Q: Which surface does this 88-residue minibinder cover on its target, an Immunity protein 30 domain-containing protein from Treponema?

Target sequence: MNELIKKYIELLFSEGNKNKRDIIINLGLLIEKNTDKENPTDYVQLLPSDLLVVNLSEEEKNYILDELIYFLSKGRNYYDSVIWAIGKSYDEKFIEKALETVIHEKLYVYKDVLQQINFVVDIIKSEKIDELLSTINLMLKFG

Starting binder: MYLRRSGPARRVSDEEFEELVRAFMEEPSWEKLARILDALGLEVNPRSYDDLIADVREAFGVSGSVDYEEMKRLVAEYLRELWREKRR

Computed backbone of the complex, before any changes:
Amino acid sequence: MNELIKKYIELLFSEGNKNKRDIIINLGLLIEKNTDKENPTDYVQLLPSDLLVVNLSEEEKNYILDELIYFLSKGRNYYDSVIWAIGKSYDEKFIEKALETVIHEKLYVYKDVLQQINFVVDIIKSEKIDELLSTINLMLKFG
Amino acid sequence: MYLRRSGPARRVSDEEFEELVRAFMEEPSWEKLARILDALGLEVNPRSYDDLIADVREAFGVSGSVDYEEMKRLVAEYLRELWREKRR
């Protein structure tokens, strides 16, 4: 495991770190840089220079994504940033896990979360994602 | 335009705005971009980066891959154009 990645994850979960949004955004940009795709959103790297040279293995990328899912589930705020970062994987599995977490933790009550969900689902489509969106819409109707 | 208005812009001078763009060009970061968007009176959230790139691509007719330095330059040019339009 790259030591810089371990440090970023440590800072993400540190109670004293006030810069968690920056950490989450940088992790999302790092995921995007290291995703094998022909995606036009991969044109500008806003990464700090020390992260720009980092190449993630698939296992390191999945580790970061699992930690972001866990962070989302723990009610630590920054929900829209975390959902955005997970979306940069372009990975149906992780996007589904993010939506499941939004449902279970009732994060759909936040307007910025709903806005970010709409962006993420425009990137990738699946039958399961459609089912999860339908569930969210039903929850909004009854809530 | 994909970027969204947020309300009254932070008051900055022309010189301060150019300094923000130059710092961004030297070493891009989310924090520097957020300050520029805030000065322009534009919404700052994670989607703002994607919306900015979409606006830049539309403004300059970019349909394929562009290398890092070229896209960075186009972003800076676009941000300066938005500043000029804001000043009218």

A: It covers a helical face that includes the target's D22, I25, L29, W84, K88 and F119, along with a neighboring loop from T41 to P48. All structures and binding outcomes here are computed predictions, not measurements.

Q: The first step is P to Q at position 46. This binder loop proline rests against the target's I25, D80, S81 and W84, and its backbone hydrogen-bonds to W84. What happens?

A: The modelled interaction gets weaker, with no reliable placement of the binder. Proline's compact ring probably both fits this spot and holds the loop in shape, which flexible glutamine would do less well.

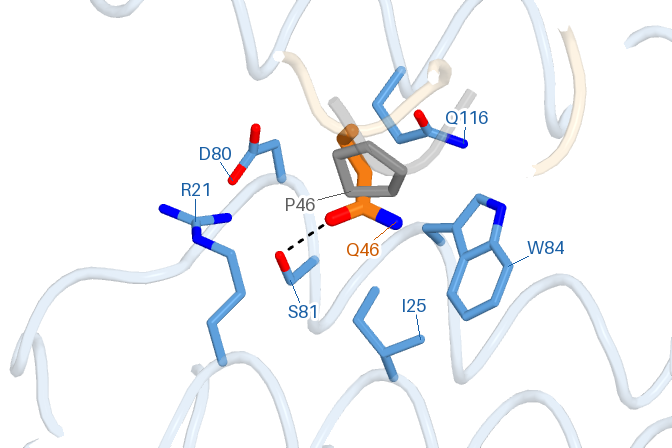
P to Q at position 46 near the target's I25, D80, S81 and W84, with the old side chain gray, the new one orange and target residues blue. Here and below, any dashes link polar atoms that lie close in one sampled model; only those that persist from model to model count as bonds in the text.

Q: What about D to L at position 50, in binder helix 3? The aspartate forms a salt bridge with the target's K88, hydrogen-bonds to W84, touches F119 and lies near the like-charged E32.

A: This is a far poorer predicted binder, and its position is uncertain. Leucine can make neither polar bond, which likely outweighs any relief from repulsion by E32.

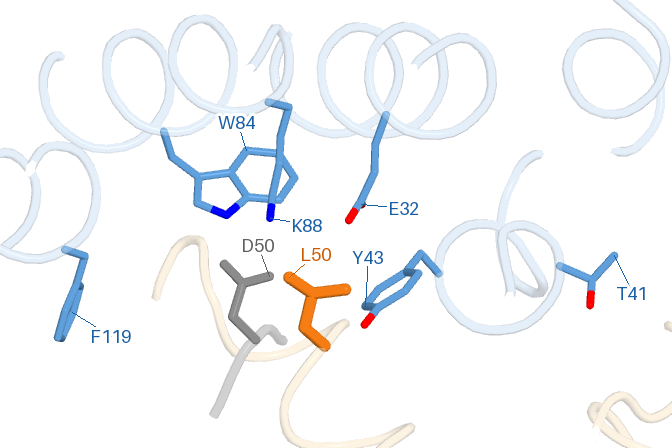
D to L at position 50, with the target's E32, W84, K88 and F119.

Q: Two binder loop mutations come together: S to D at position 29 and D to F at position 67. S29 grazes the target's L46, while D67 has no lasting contact.

A: The pair is predicted to destabilize the complex greatly, leaving no dependable pose. A new negative charge near the target's D22 could be unfavorable, but either mutation may be responsible.

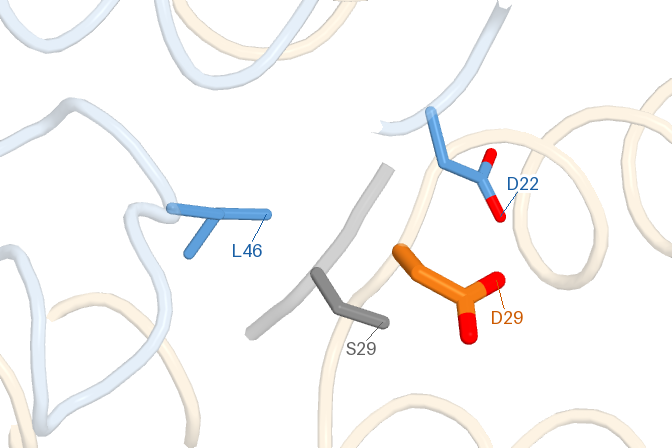
S to D at position 29, with the target's D22 and L46.

Q: And I to V at position 53, where binder helix 3 leans on the target's V44?

A: The modelled interface holds about steady. Valine touches the target's Y43 instead, so a slightly smaller branched side chain seems sufficient to reach this loop.

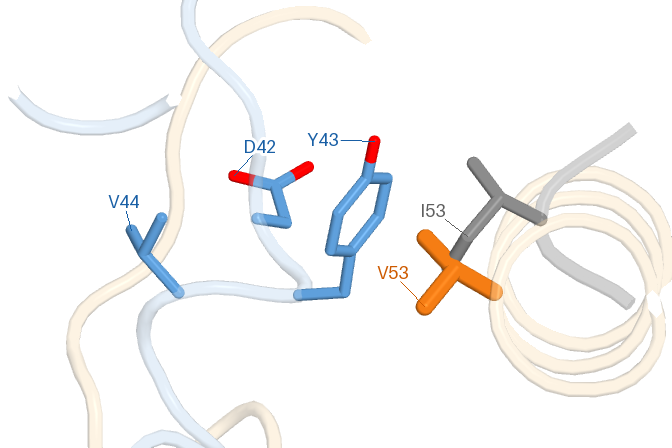
I to V at position 53, beside the target's Y43 and V44.

Q: Take D to F at position 50 with K to V at position 72. D50 bonds to the target's W84 and K88, and K72, in binder helix 4, only brushes the target's V44.

A: The modelled interface deteriorates sharply, and the binder has no settled placement. Like leucine, phenylalanine removes the carboxylate, a plausible cause, although the mutation at 72 may contribute.

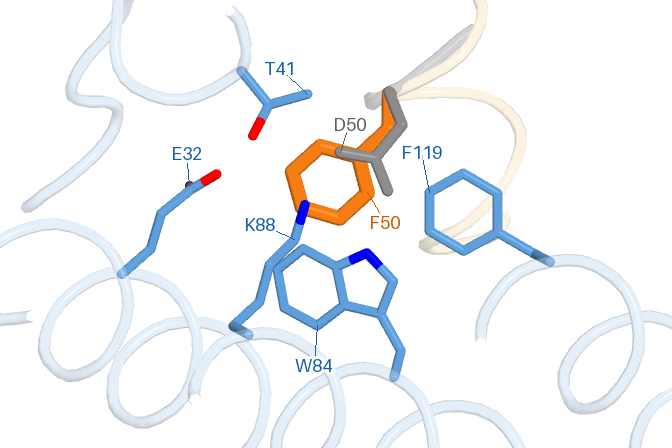
D to F at position 50, with the variant laid onto the parent's pose near the target's E32, W84 and K88.

Q: How about S to M at position 65 with Y to K at position 68? The binder's loop residue S65 has no regular partner, while Y68 in helix 4 lies against the target's Q45 and hydrogen-bonds to its backbone.

A: Predicted binding is about the same, so the parent sequence stays. The binder shifts: M65 skims the target's P40, D42 and Q45, and K68 touches Q45 and hydrogen-bonds to S49 and the L47 backbone. Bonds to the target's D22 and D42 appear while some contacts with L46, V44 and F119 disappear, so gains and losses may cancel.

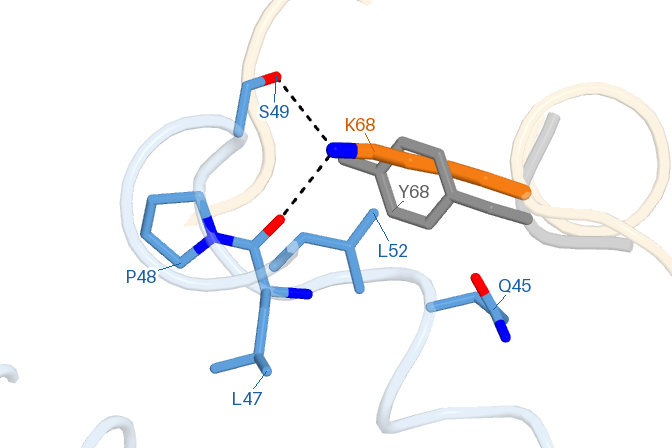
Y to K at position 68, with the old binder laid onto the new pose near the target's Q45, L47 and S49.

Q: What does R to E at position 57 do? This arginine in binder helix 3 makes no consistent target contact.

A: The modelled interaction is essentially unchanged. The pose moves and a few contacts elsewhere are exchanged, but glutamate finds no partner either, which may be why the charge reversal is tolerated.

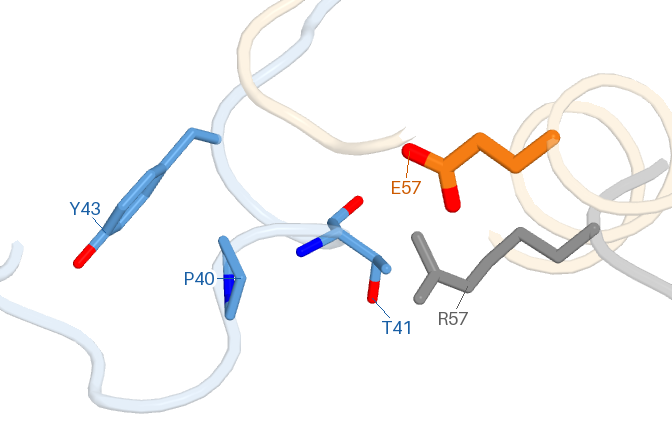
R to E at position 57, with the target's P40, T41 and Y43.

Q: Consider P to N at position 46, again replacing the proline against the target's I25, D80, S81 and W84.

A: The variant is a poorer predicted binder with no trustworthy pose. Asparagine is shorter than glutamine, so length alone seems not to be the problem; both lack proline's rigid, nonpolar ring.

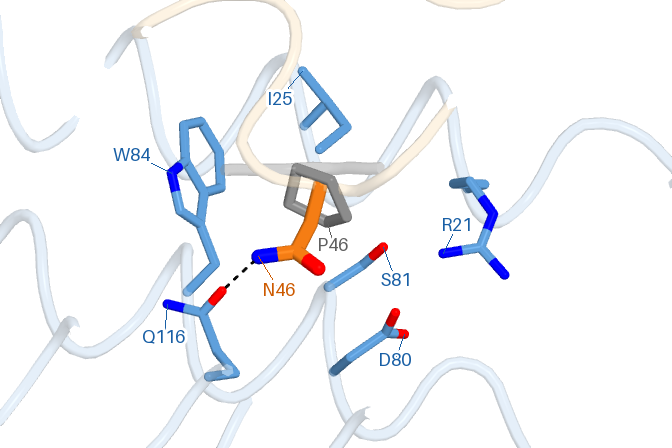
P to N at position 46, among the target's I25, D80, S81 and W84.

Q: And V to K at position 75, where binder helix 4 lightly touches the target's V44?

A: The mutation is predicted to destabilize the complex, and the binding arrangement becomes unclear. So faint a contact explains little, though lysine might disturb the binder's own packing.

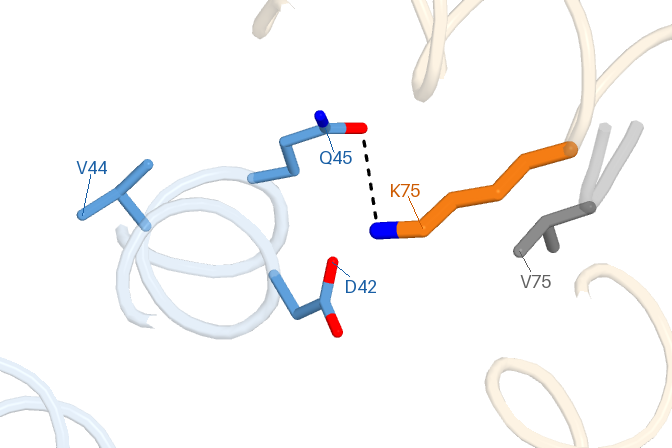
V to K at position 75, near the target's D42, V44 and Q45.

Q: What follows from W to F at position 30? This tryptophan in binder helix 2 sits on the target's I25.

A: The modelled interface improves, and this becomes the parent sequence. Phenylalanine meets both R21 and I25 on the target, and the smaller ring may let the binder seat more comfortably. As the pose shifts, the binder's E31 backbone bonds to the target's D22, I53 reaches L46 and Y68 reaches L52. The binder's Y49 loses its bond to the V44 backbone, and D50 leaves F119.

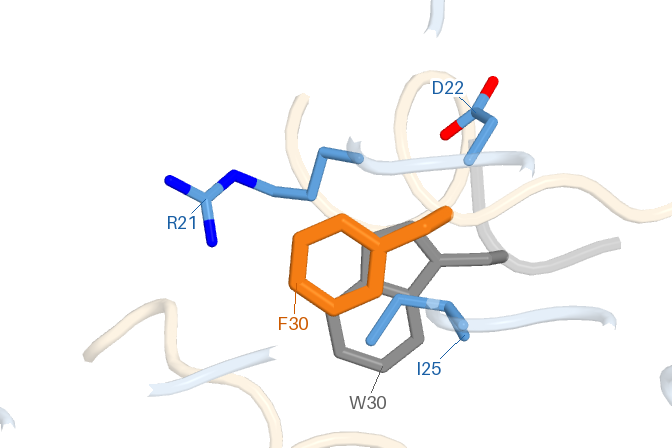
W to F at position 30, with the target's R21, D22 and I25.

Q: Now S to Q at position 29. In this parent sequence, the serine just grazes the target's D22.

A: The modelled interaction gets stronger, and Q29 is carried forward. It hydrogen-bonds to the target's N26, probably because its longer, neutral side chain reaches a partner that serine cannot.

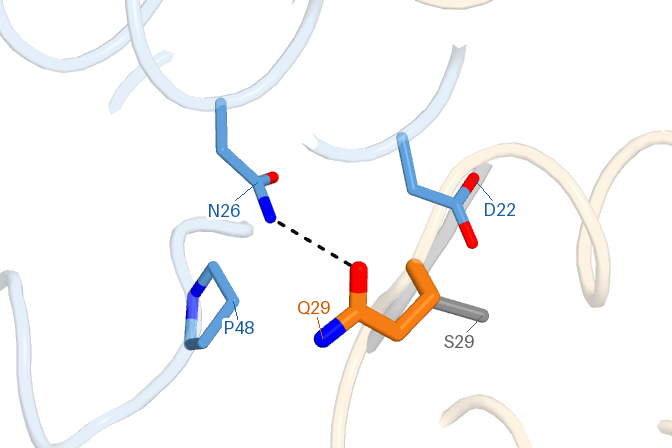
S to Q at position 29, near the target's D22 and N26.

Q: What about Q to L at position 29, replacing the side chain bonded to the target's N26?

A: That gives a poorer predicted binder. Leucine rests against the target's D22 but cannot hydrogen-bond to N26, which suggests that glutamine's amide matters more than its bulk.

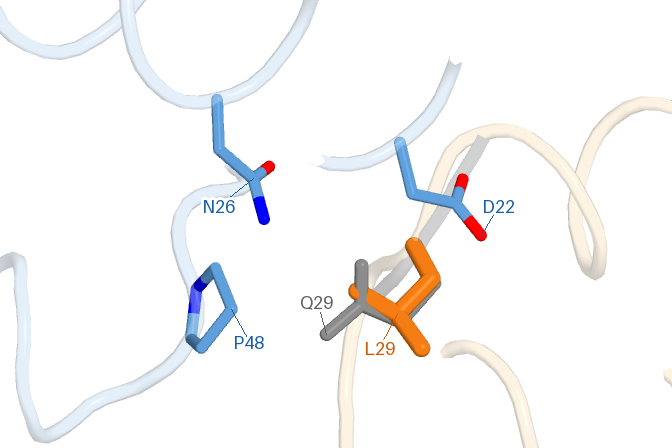
Q to L at position 29, near the target's D22 and N26.

Q: How does P to Y at position 46 fare? The proline now contacts the target's D80, S81 and W84, retaining its backbone bond to W84.

A: The modelled interaction gets much weaker, with no convincing placement. Tyrosine gives up the backbone restraint, as both amides do, and probably crowds the site as well.

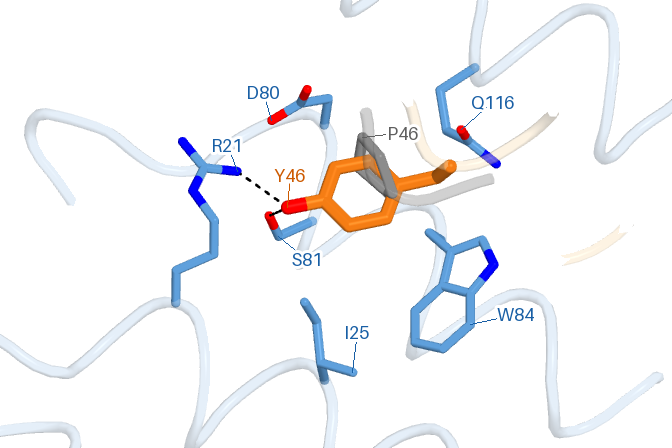
P to Y at position 46, among the target's D80, S81 and W84.

Q: Take E to S at position 31 with Y to K at position 49. In binder helix 2, E31 bonds through its backbone to the target's D22 but brings a like charge close to it. In helix 3, Y49 lies against the target's I25, L29 and L46.

A: Together they are predicted to stabilize the complex, and both join the parent sequence. S31 keeps the backbone bond and adds a side-chain bond to D22, without the repulsion. K49 lies along the target's L29 and L46 and hydrogen-bonds to the L46 backbone, using both its hydrocarbon stem and its amine. The binder's P28 also gains the target's P48, and R47 bonds to Q116. Either mutation, or both, could explain the gain.

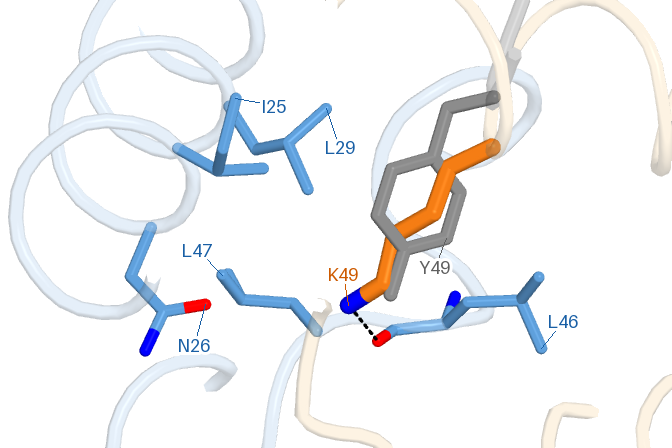
Y to K at position 49, with the target's I25, L29 and L46.

Q: Suppose K to Y at position 49 comes with K to R at position 72. K49 touches the target's L29 and L46 and bonds to the L46 backbone, while K72 has no persistent contact.

A: The modelled interface deteriorates. Tyrosine regains the target's I25 and R72 bonds to the L47 backbone, but the L46 backbone bond goes. So do the binder's contacts from P28 to P48, R47 to Q116 and I53 to L46. Since S31 remains, this hints that K49 is useful, though R72 clouds the comparison.

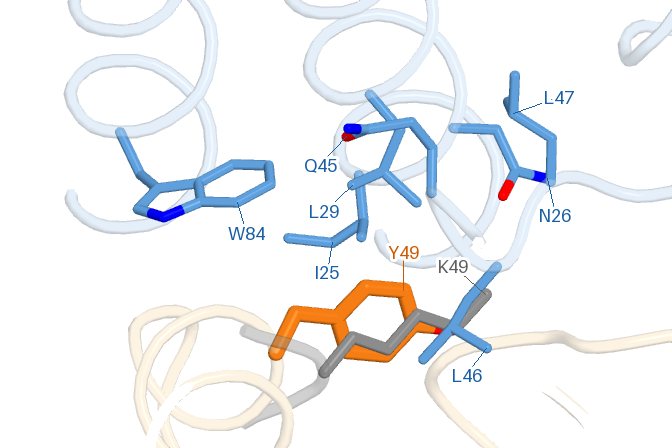
K to Y at position 49, with the target's I25, L29, L46 and L47.

Q: And D to E at position 50 with D to S at position 67? D50 still bonds to the target's W84 and K88 near E32, and D67 has no steady partner.

A: Predicted binding hardly moves, and neither mutation is kept. E50 preserves both bonds, stays near E32 and also presses against W84, although the binder's P46 loses its backbone bond there. S67 makes no regular contact. This fits a need for a carboxylate at 50, with some freedom in length.

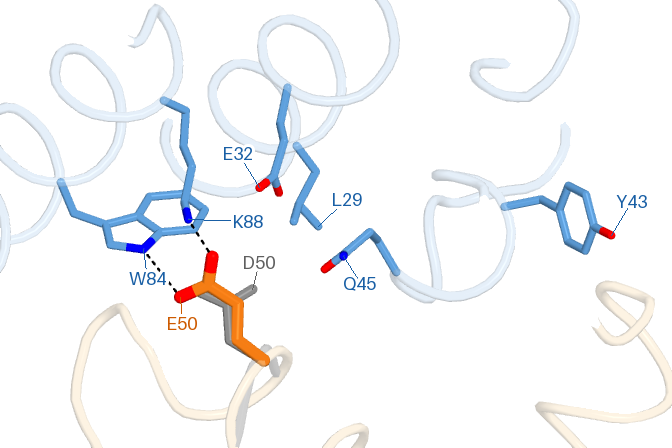
D to E at position 50, with the target's E32, W84 and K88.

Q: What about I to A at position 53, where the isoleucine now rests on the target's L46?

A: The modelled interaction gets weaker. Alanine keeps no steady target contact, and the binder's P46 loses its backbone bond to W84. Valine is tolerated in the starting design, but a lone methyl group is probably too short to reach the target's loop.

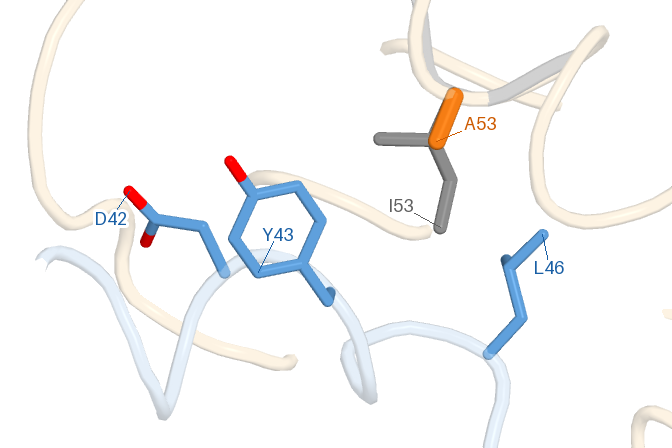
I to A at position 53, with the target's D42, Y43 and L46.

Q: Which design comes out best overall?

A: The one carrying Q29, F30, S31 and K49. It is a far better predicted binder than the start, and its interface is modelled with confidence.

Final binder: MYLRRSGPARRVSDEEFEELVRAFMEEPQFSKLARILDALGLEVNPRSKDDLIADVREAFGVSGSVDYEEMKRLVAEYLRELWREKRR

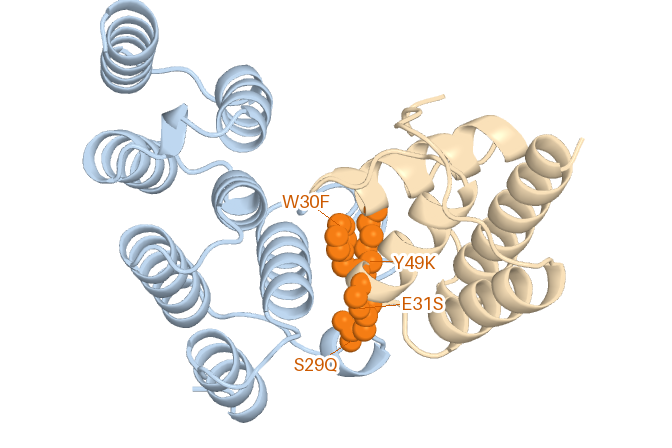
The final complex, with the target pale blue, the binder pale orange and side chains that differ from the start as orange spheres.

Q: What does this target want from a binder?

A: Around the target's W84, the predictions favor proline at binder position 46 and an acidic residue at 50 that also pairs with K88. Along the target's R21 to N26, they favor glutamine at 29 for N26 and phenylalanine at 30 for R21 and I25. Serine at 31, bonding to D22, and lysine at 49, bonding to the L46 backbone, are favored as a pair.

The target's loop is best met by a branched hydrophobic residue at 53, with the binder's F24 and P28 also covering L46, and Y68 and M71 against Q45. The predictions argue against replacing the binder's P46, putting a nonpolar side chain at 29 or 50, shrinking 53 to alanine, or placing lysine at 75.